Shaping a nanobody to a streptococcal protein

A tryptophan on a loop stands out in this mostly helical site, set among leucines, isoleucines and other aromatic residues. The target is the large polyvalent protein-associated domain-containing protein from Streptococcus, possibly a single domain of it. Every structure and every judgment of binding here is computed, not measured.

Target: MNTFKKDIIQHYPKNDSFLYRLLSRMQYDCNYYLGNGERCEKYLWGETVELHLAYMELLWDNFSSTEKPEWLTKEELEDYKRKMILK

Starting nanobody: QVQLQESGGGLVQPGGSLRLSCAASGRTSNILLASWFRQAPGKEREFVATAFVRPGFTFYADSVQGRFTVSRDNAKNTVYLQMNSLKPEDTAVYYCAIVVLVSVLRSEAYWGQGTQVTVSS

A model of the two together, with the target as the first chain:
Amino acid sequence: MNTFKKDIIQHYPKNDSFLYRLLSRMQYDCNYYLGNGERCEKYLWGETVELHLAYMELLWDNFSSTEKPEWLTKEELEDYKRKMILK
Amino acid sequence: QVQLQESGGGLVQPGGSLRLSCAASGRTSNILLASWFRQAPGKEREFVATAFVRPGFTFYADSVQGRFTVSRDNAKNTVYLQMNSLKPEDTAVYYCAIVVLVSVLRSEAYWGQGTQVTVSS
Repeated sequence: MNTFKKDIIQHYPKNDSFLYRLLSRMQYDCNYYLGNGERCEKYLWGETVELHLAYMELLWDNFSSTEKPEWLTKEELEDYKRKMILK
Repeated sequence: QVQLQESGGGLVQPGGSLRLSCAASGRTSNILLASWFRQAPGKEREFVATAFVRPGFTFYADSVQGRFTVSRDNAKNTVYLQMNSLKPEDTAVYYCAIVVLVSVLRSEAYWGQGTQVTVSS
């Protein structure tokens, strides 16, 4: 399980900012969902709240501690989970 | 539980093509991504290609870029790897793997048993 996730991160181009841009887009989608998007799942990159958040966590967890984006903390990710998943 | 079954491997001459299939059965409604890996004898397993849940989000190892294409048929829960312009260096056992959301915000990885691809004259 964890080995598979590490294999994905190890082989994706780390010098390319694509994974950071995707994660930034997914964070933007969360903010839109909670605000002007009025909780409409159709605007989420992940297509449902559950898939969207699971994907964000998968991507975030696979960055090493020194490579995690400074603009998205674990605390913020947990806050999205609380706000976007009712209860 | 998810079970994966690869097929389509075989013996092919250099320059030839093969299409690998990976059929997923069981609880597959929440697949996050599907990937292909390969392992040649005496070498470590290496990444080949990944298809994300969103169409058009695919990634390839440099060694196969432009020659291999990964695709998904979500209706059949099947992942394909089209391999063109095959080289002896592509000889390996090819494995498919998927990551599935198994509960709220918990994911699991499942691996197939592998299919042999041999490229030789």

Numbering runs sequentially along each chain, without an antibody scheme. All replacements are in the nanobody. Each design is compared with the parent sequence, the best one so far.

1. Problem: What does S35I/V99T do to the starting nanobody? Solution: It is predicted to be damaging. In the parent, Ser35 of CDR1 only grazes target Ile8, and Val99 of CDR3 has no steady partner. The design cannot be placed reliably, so the old contacts leave the loss unexplained.

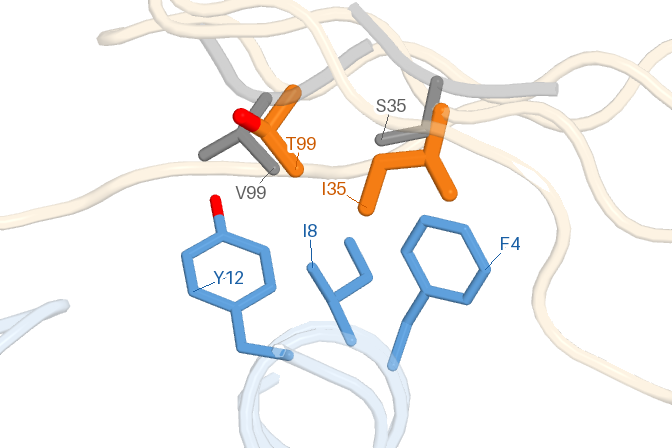
S35I/V99T near target Phe4, Ile8 and Tyr12, with old side chains gray, new ones orange and target residues blue. Here and below, any dashes link polar atoms that lie close in one sampled model; the text counts only contacts that most of the models share.

2. Problem: What happens when F59G removes a ring from CDR2? Solution: The replacement is predicted to be tolerated. Phe59 rests against target Tyr12 and Phe18, whereas glycine merely brushes Tyr12 and Pro13. Elsewhere, Val99 gains target Lys5 and Phe52 loses target Leu22. The ring seems dispensable here, but the parent stays.

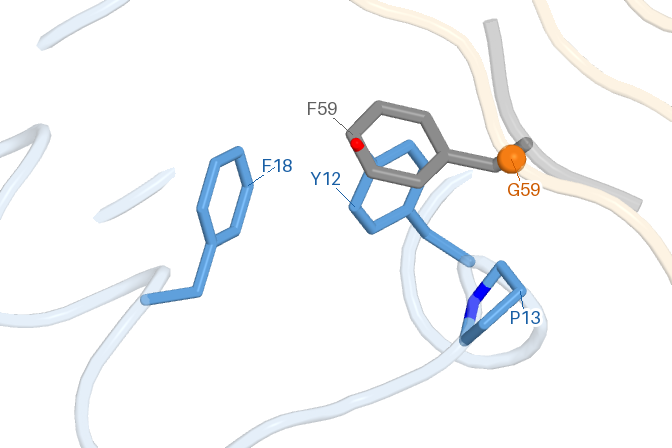
F59G with target Tyr12, Pro13 and Phe18.

3. Problem: How do two tyrosines, L33Y/R54Y, fare? Solution: They are predicted to destabilize the complex. Leu33 in CDR1 lies against target Leu58, while Arg54 in CDR2 leans on target Trp45 and hydrogen-bonds to its backbone. No dependable binding mode emerges afterward. Crowding at 33 or a lost hydrogen bond at 54 could be responsible.

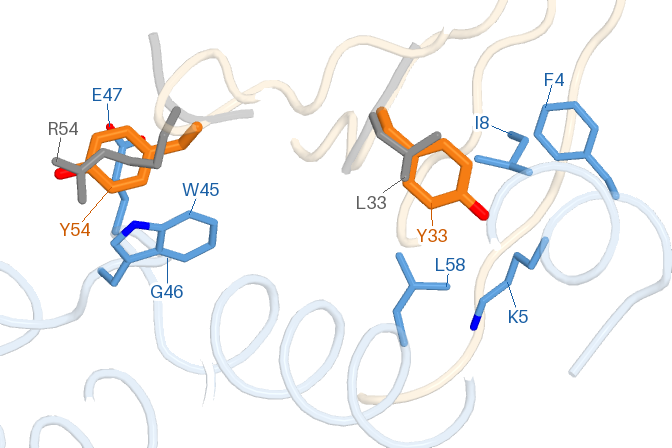
L33Y/R54Y with target residues including Ile8, Trp45 and Leu58.

4. Problem: Does N30F in CDR1 change anything? Solution: Its predicted effect is neutral. Both asparagine and phenylalanine touch target Leu51, so the larger, oilier side chain finds no new partner, and Phe59 loses target Tyr12. Asn30 stays.

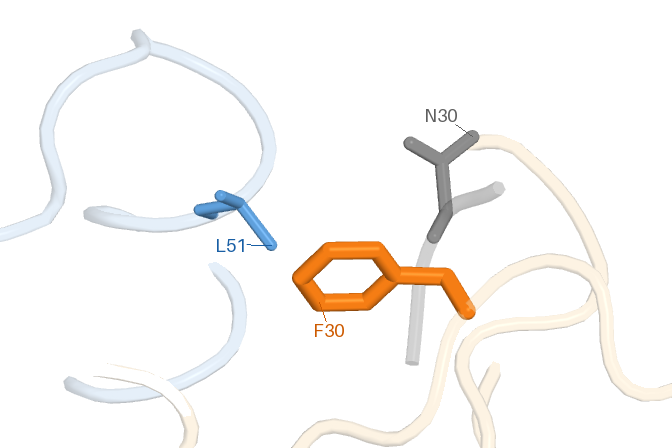
N30F beside target Leu51.

5. Problem: What follows from L32S/T50V? Solution: The pair is predicted to be damaging. Leu32 in CDR1 covers target Ala54 and Tyr55, with a backbone hydrogen bond to the latter, and Thr50 in CDR2 meets target Tyr12. The new arrangement is uncertain. Serine may be too small and polar for that surface, though the valine could also contribute.

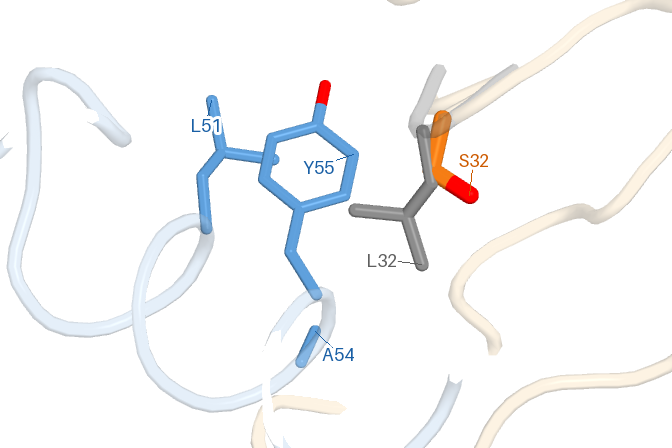
L32S with target Leu51, Ala54 and Tyr55.

6. Problem: How does the complex respond to F52P/A109L? Solution: Destabilization is predicted. Phe52 in CDR2 sits among target Tyr12, Leu22, Trp45 and Tyr55, and Ala109 in CDR3 touches target Phe4. The design has no convincing placement. Proline would give up broad aromatic packing and constrain the backbone, but its effect cannot be separated from the leucine's.

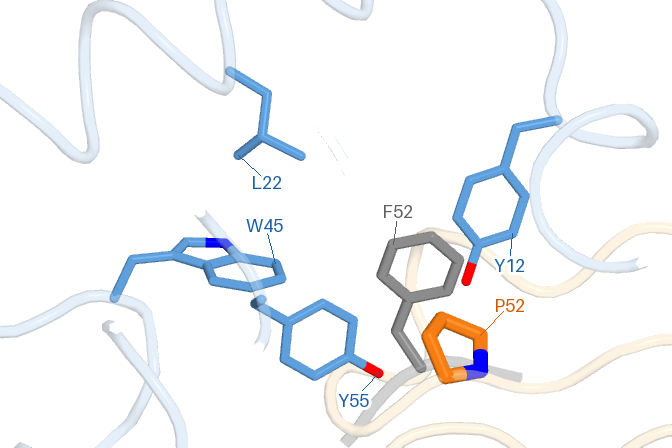
F52P amid target Tyr12, Leu22, Trp45 and Tyr55.

7. Problem: What about L32I/T50S? Solution: This pair is predicted to be tolerated. Ile32 keeps the packing and backbone hydrogen bond with target Tyr55, trading Ala54 for Leu51. Ser50 only skims target Tyr12. Together with design 5, this suggests that position 32 suits a sizeable hydrophobic side chain. The parent is retained.

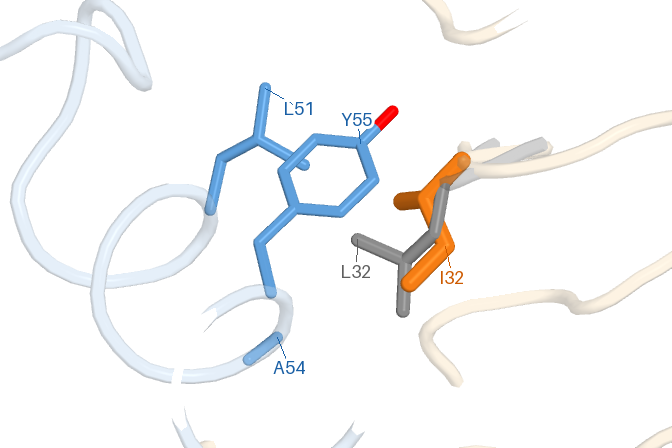
L32I with target Leu51, Ala54 and Tyr55.

8. Problem: What does F57I do in CDR2? Solution: It is predicted to be advantageous. Phe57 contacts target Phe18 and Trp45; isoleucine keeps only Phe18, and Phe52 loses target Leu22. These losses do not explain the gain, though a smaller side chain may let the loop settle differently. This design becomes the parent sequence.

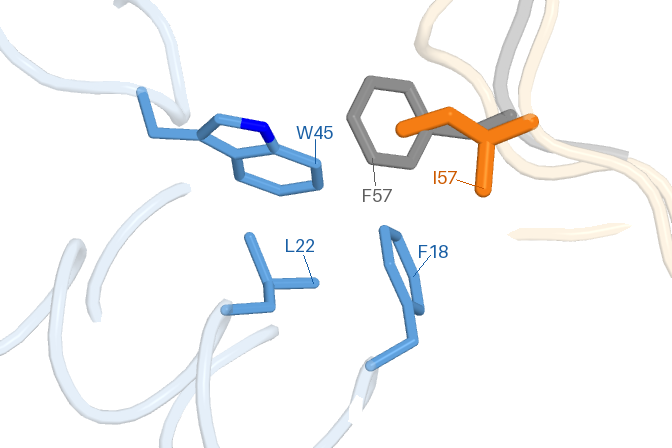
F57I with target Phe18, Leu22 and Trp45.

9. Problem: How does P55K/I57F compare with this parent? Solution: Little change is predicted. Pro55 in CDR2 has no steady contact, but lysine lies along target Trp45, hydrogen-bonds to its backbone and forms a salt bridge with target Glu47. Phe57 reaches target Leu22 as well as Phe18. The lysine may be offsetting the reversal of F57I. Neither replacement is kept.

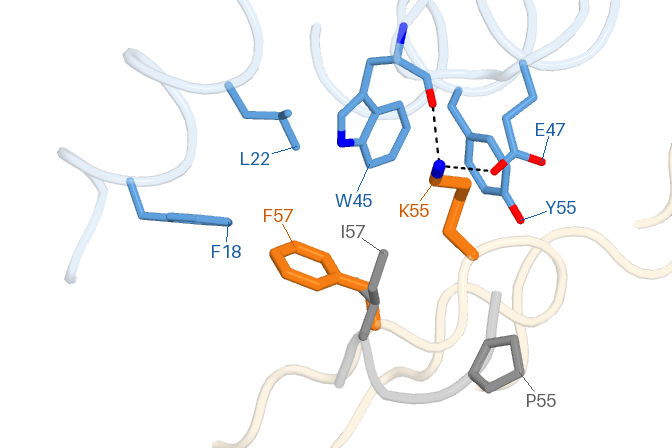
P55K/I57F, with the old binder laid onto the new pose, near target Phe18, Trp45 and Glu47.

10. Problem: What is the effect of F52E alone? Solution: It is predicted to be severely damaging. In the current parent, Phe52 nestles against target Tyr55 and Leu59; with glutamate, no credible pose is found. A carboxylate here probably pays heavily for leaving water while replacing none of the ring's packing.

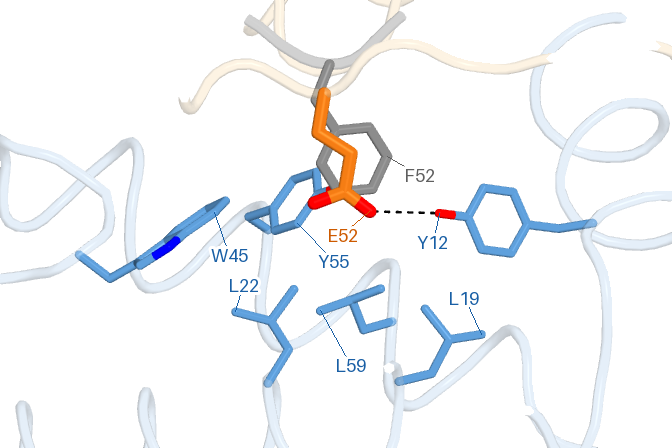
F52E with target residues including Leu22, Tyr55 and Leu59.

11. Problem: Where does T50S/R54L lead? Solution: It is predicted to destabilize the complex. Position 50 gives up its faint touch on target Tyr12. Position 54 exchanges packing and a hydrogen bond at target Trp45 for packing and a backbone hydrogen bond at target Tyr55. Since T50S is tolerated in design 7, losing the arginine is the likelier cause.

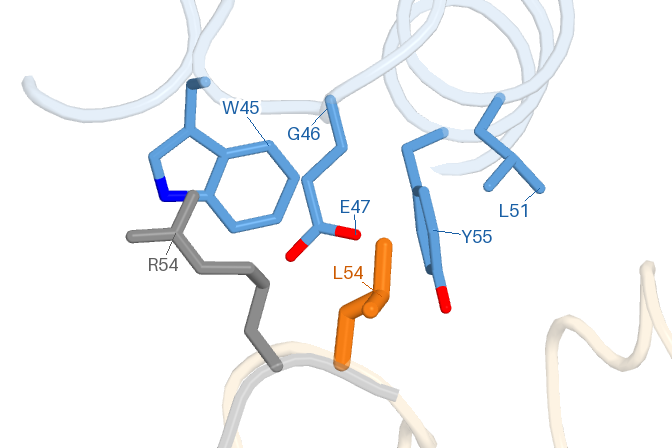
R54L with target residues including Trp45, Glu47 and Tyr55.

12. Problem: What comes of L33P/L105V? Solution: Strong destabilization is predicted. In this parent, Leu33 meets target Ile8, and Leu105 in CDR3 spans target Leu53, Lys81 and Ile85. The design cannot be positioned with confidence. Proline may distort CDR1, valine may be too short to bridge that patch, or both.

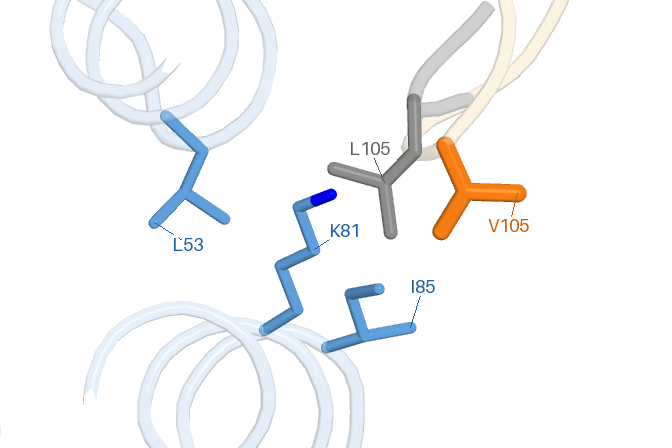
L105V with target Leu53, Lys81 and Ile85.

13. Problem: How does S35Q/L105K perform? Solution: The combination is predicted to be damaging. Gln35 presses on target Ile8, which serine only grazes, but framework Phe37 loses that contact. Lys105 holds none of the leucine's partners, and Arg54 gains target Glu47. A positive charge plausibly suits neither the patch's hydrophobic residues nor its Lys81, although the glutamine may share the cost.

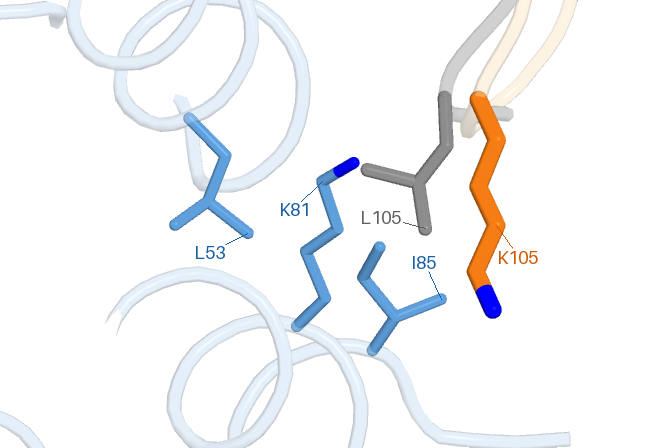
L105K with target Leu53, Lys81 and Ile85.

14. Problem: What does P55K/V99I bring? Solution: It is predicted to stabilize the complex. Lys55 again engages the ring and backbone of target Trp45 and pairs with Glu47. Val99 by now touches target Lys5 and Ile8, and the longer isoleucine adds Ile9. Charge pairing and fuller hydrophobic packing may both help. Both replacements enter the parent sequence.

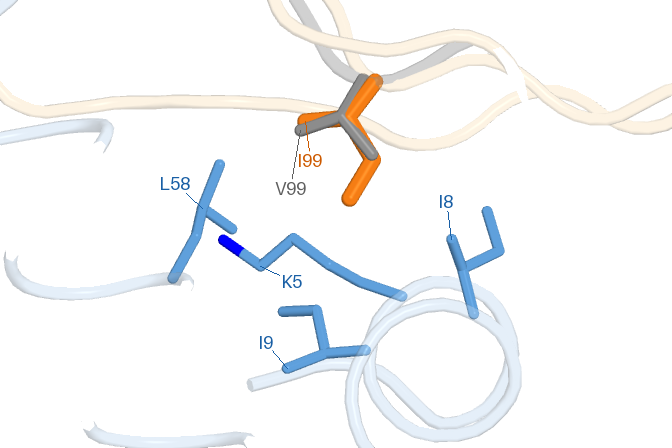
V99I with target Lys5, Ile8, Ile9 and Leu58.

15. Problem: And F59W/S107Y? Solution: These replacements are predicted to be advantageous. Trp59 keeps target Pro13 and Leu19 and exchanges Phe18 for Asn62. In CDR3, Ser107 hydrogen-bonds to target Lys5, whereas tyrosine lies on target Ala54 and Leu58 and hydrogen-bonds to Glu57. Lys55, Ile57 and Leu105 gain target Tyr55, Leu22 and Ala54 respectively, while Leu33 loses target Leu58 and Thr50 loses Tyr12. Larger rings may cover the helices better, though neither is tested alone. Both are carried forward.

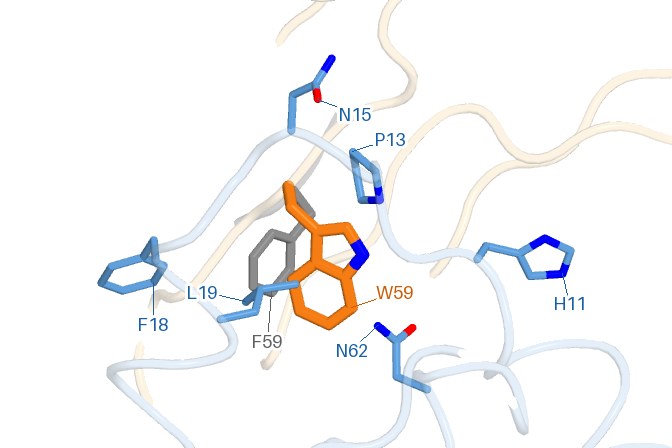
F59W with target residues including Pro13, Leu19 and Asn62.

16. Problem: What does I57F/R106I do in this setting? Solution: It is predicted to be tolerated. Phe57 adds target Leu19 and Trp45 to Phe18 and Leu22, while Phe52 gains target Trp45 and Trp59 gains Phe18. Position 106 in CDR3 has no steady partner either way. More contact brings no evident benefit, and the parent stands.

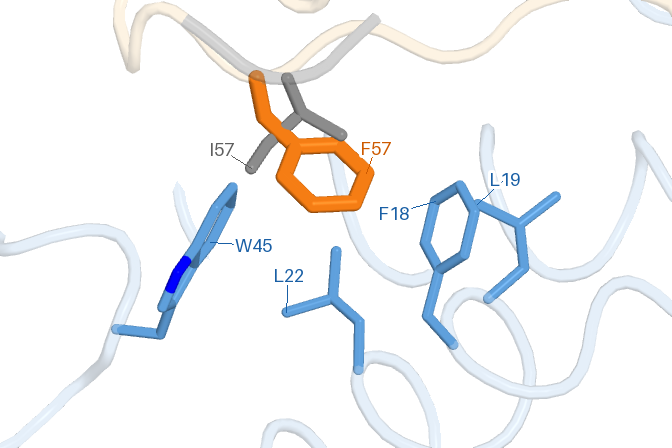
I57F with target Phe18, Leu19, Leu22 and Trp45.

17. Problem: What results from I99L/V104D? Solution: The pair is predicted to destabilize the complex. Ile99 touches target Ile8, Ile9 and Leu58, but leucine retains only Leu58. Val104 in CDR3 rests on target Ile85, whereas aspartate leaves it and barely reaches target Glu50, a like charge. Trp59 gains target Tyr12. Either loss of hydrophobic packing could account for the result.

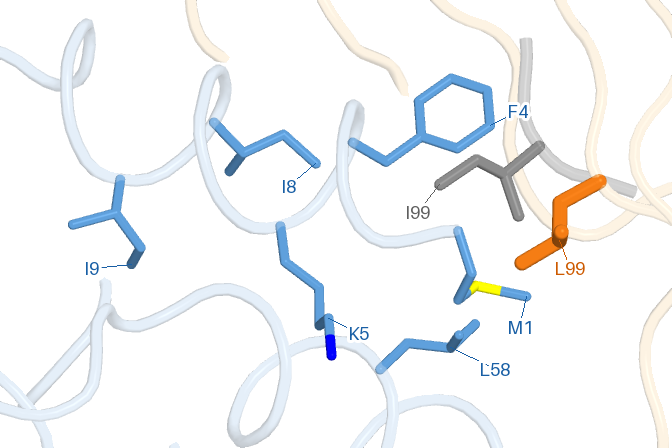
I99L with target residues including Ile8, Ile9 and Leu58.

The best sequence is design 15, carrying P55K/F57I/F59W/V99I/S107Y. It is predicted to be far better than the start, with moderate confidence in the modelled interface.

Final nanobody: QVQLQESGGGLVQPGGSLRLSCAASGRTSNILLASWFRQAPGKEREFVATAFVRKGITWYADSVQGRFTVSRDNAKNTVYLQMNSLKPEDTAVYYCAIIVLVSVLRYEAYWGQGTQVTVSS

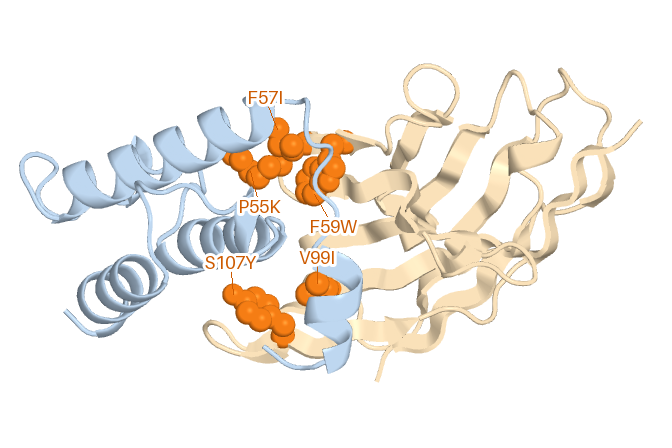
The final complex, with the target pale blue, the nanobody pale orange and side chains that differ from the start as orange spheres.

What does this target want? The predictions favor hydrophobic coverage of its helices, with polar partners for nearby acids. The clearest case is nanobody Phe52 against target Tyr55 and Leu59. Leucine or isoleucine at 32 also suits Tyr55. In CDR3, the favored set is Ile99 on target Ile8, Ile9 and Leu58, Val104 and Leu105 around target Ile85, and Tyr107 lying on the helix with a hydrogen bond to target Glu57. In CDR2, it is Arg54 on target Leu51 and Tyr55, Lys55 at target Trp45 and Glu47, Ile57 on target Phe18 and Leu22, and Trp59 by target Pro13 and Leu19. Nanobody positions 30 and 106 appear permissive.

Above all, the predictions argue against an acid at 52. With less certainty, since these replacements come in pairs, they disfavor proline at 33 or 52, serine at 32, aspartate at 104, a shorter or charged residue at 105, and giving up Arg54.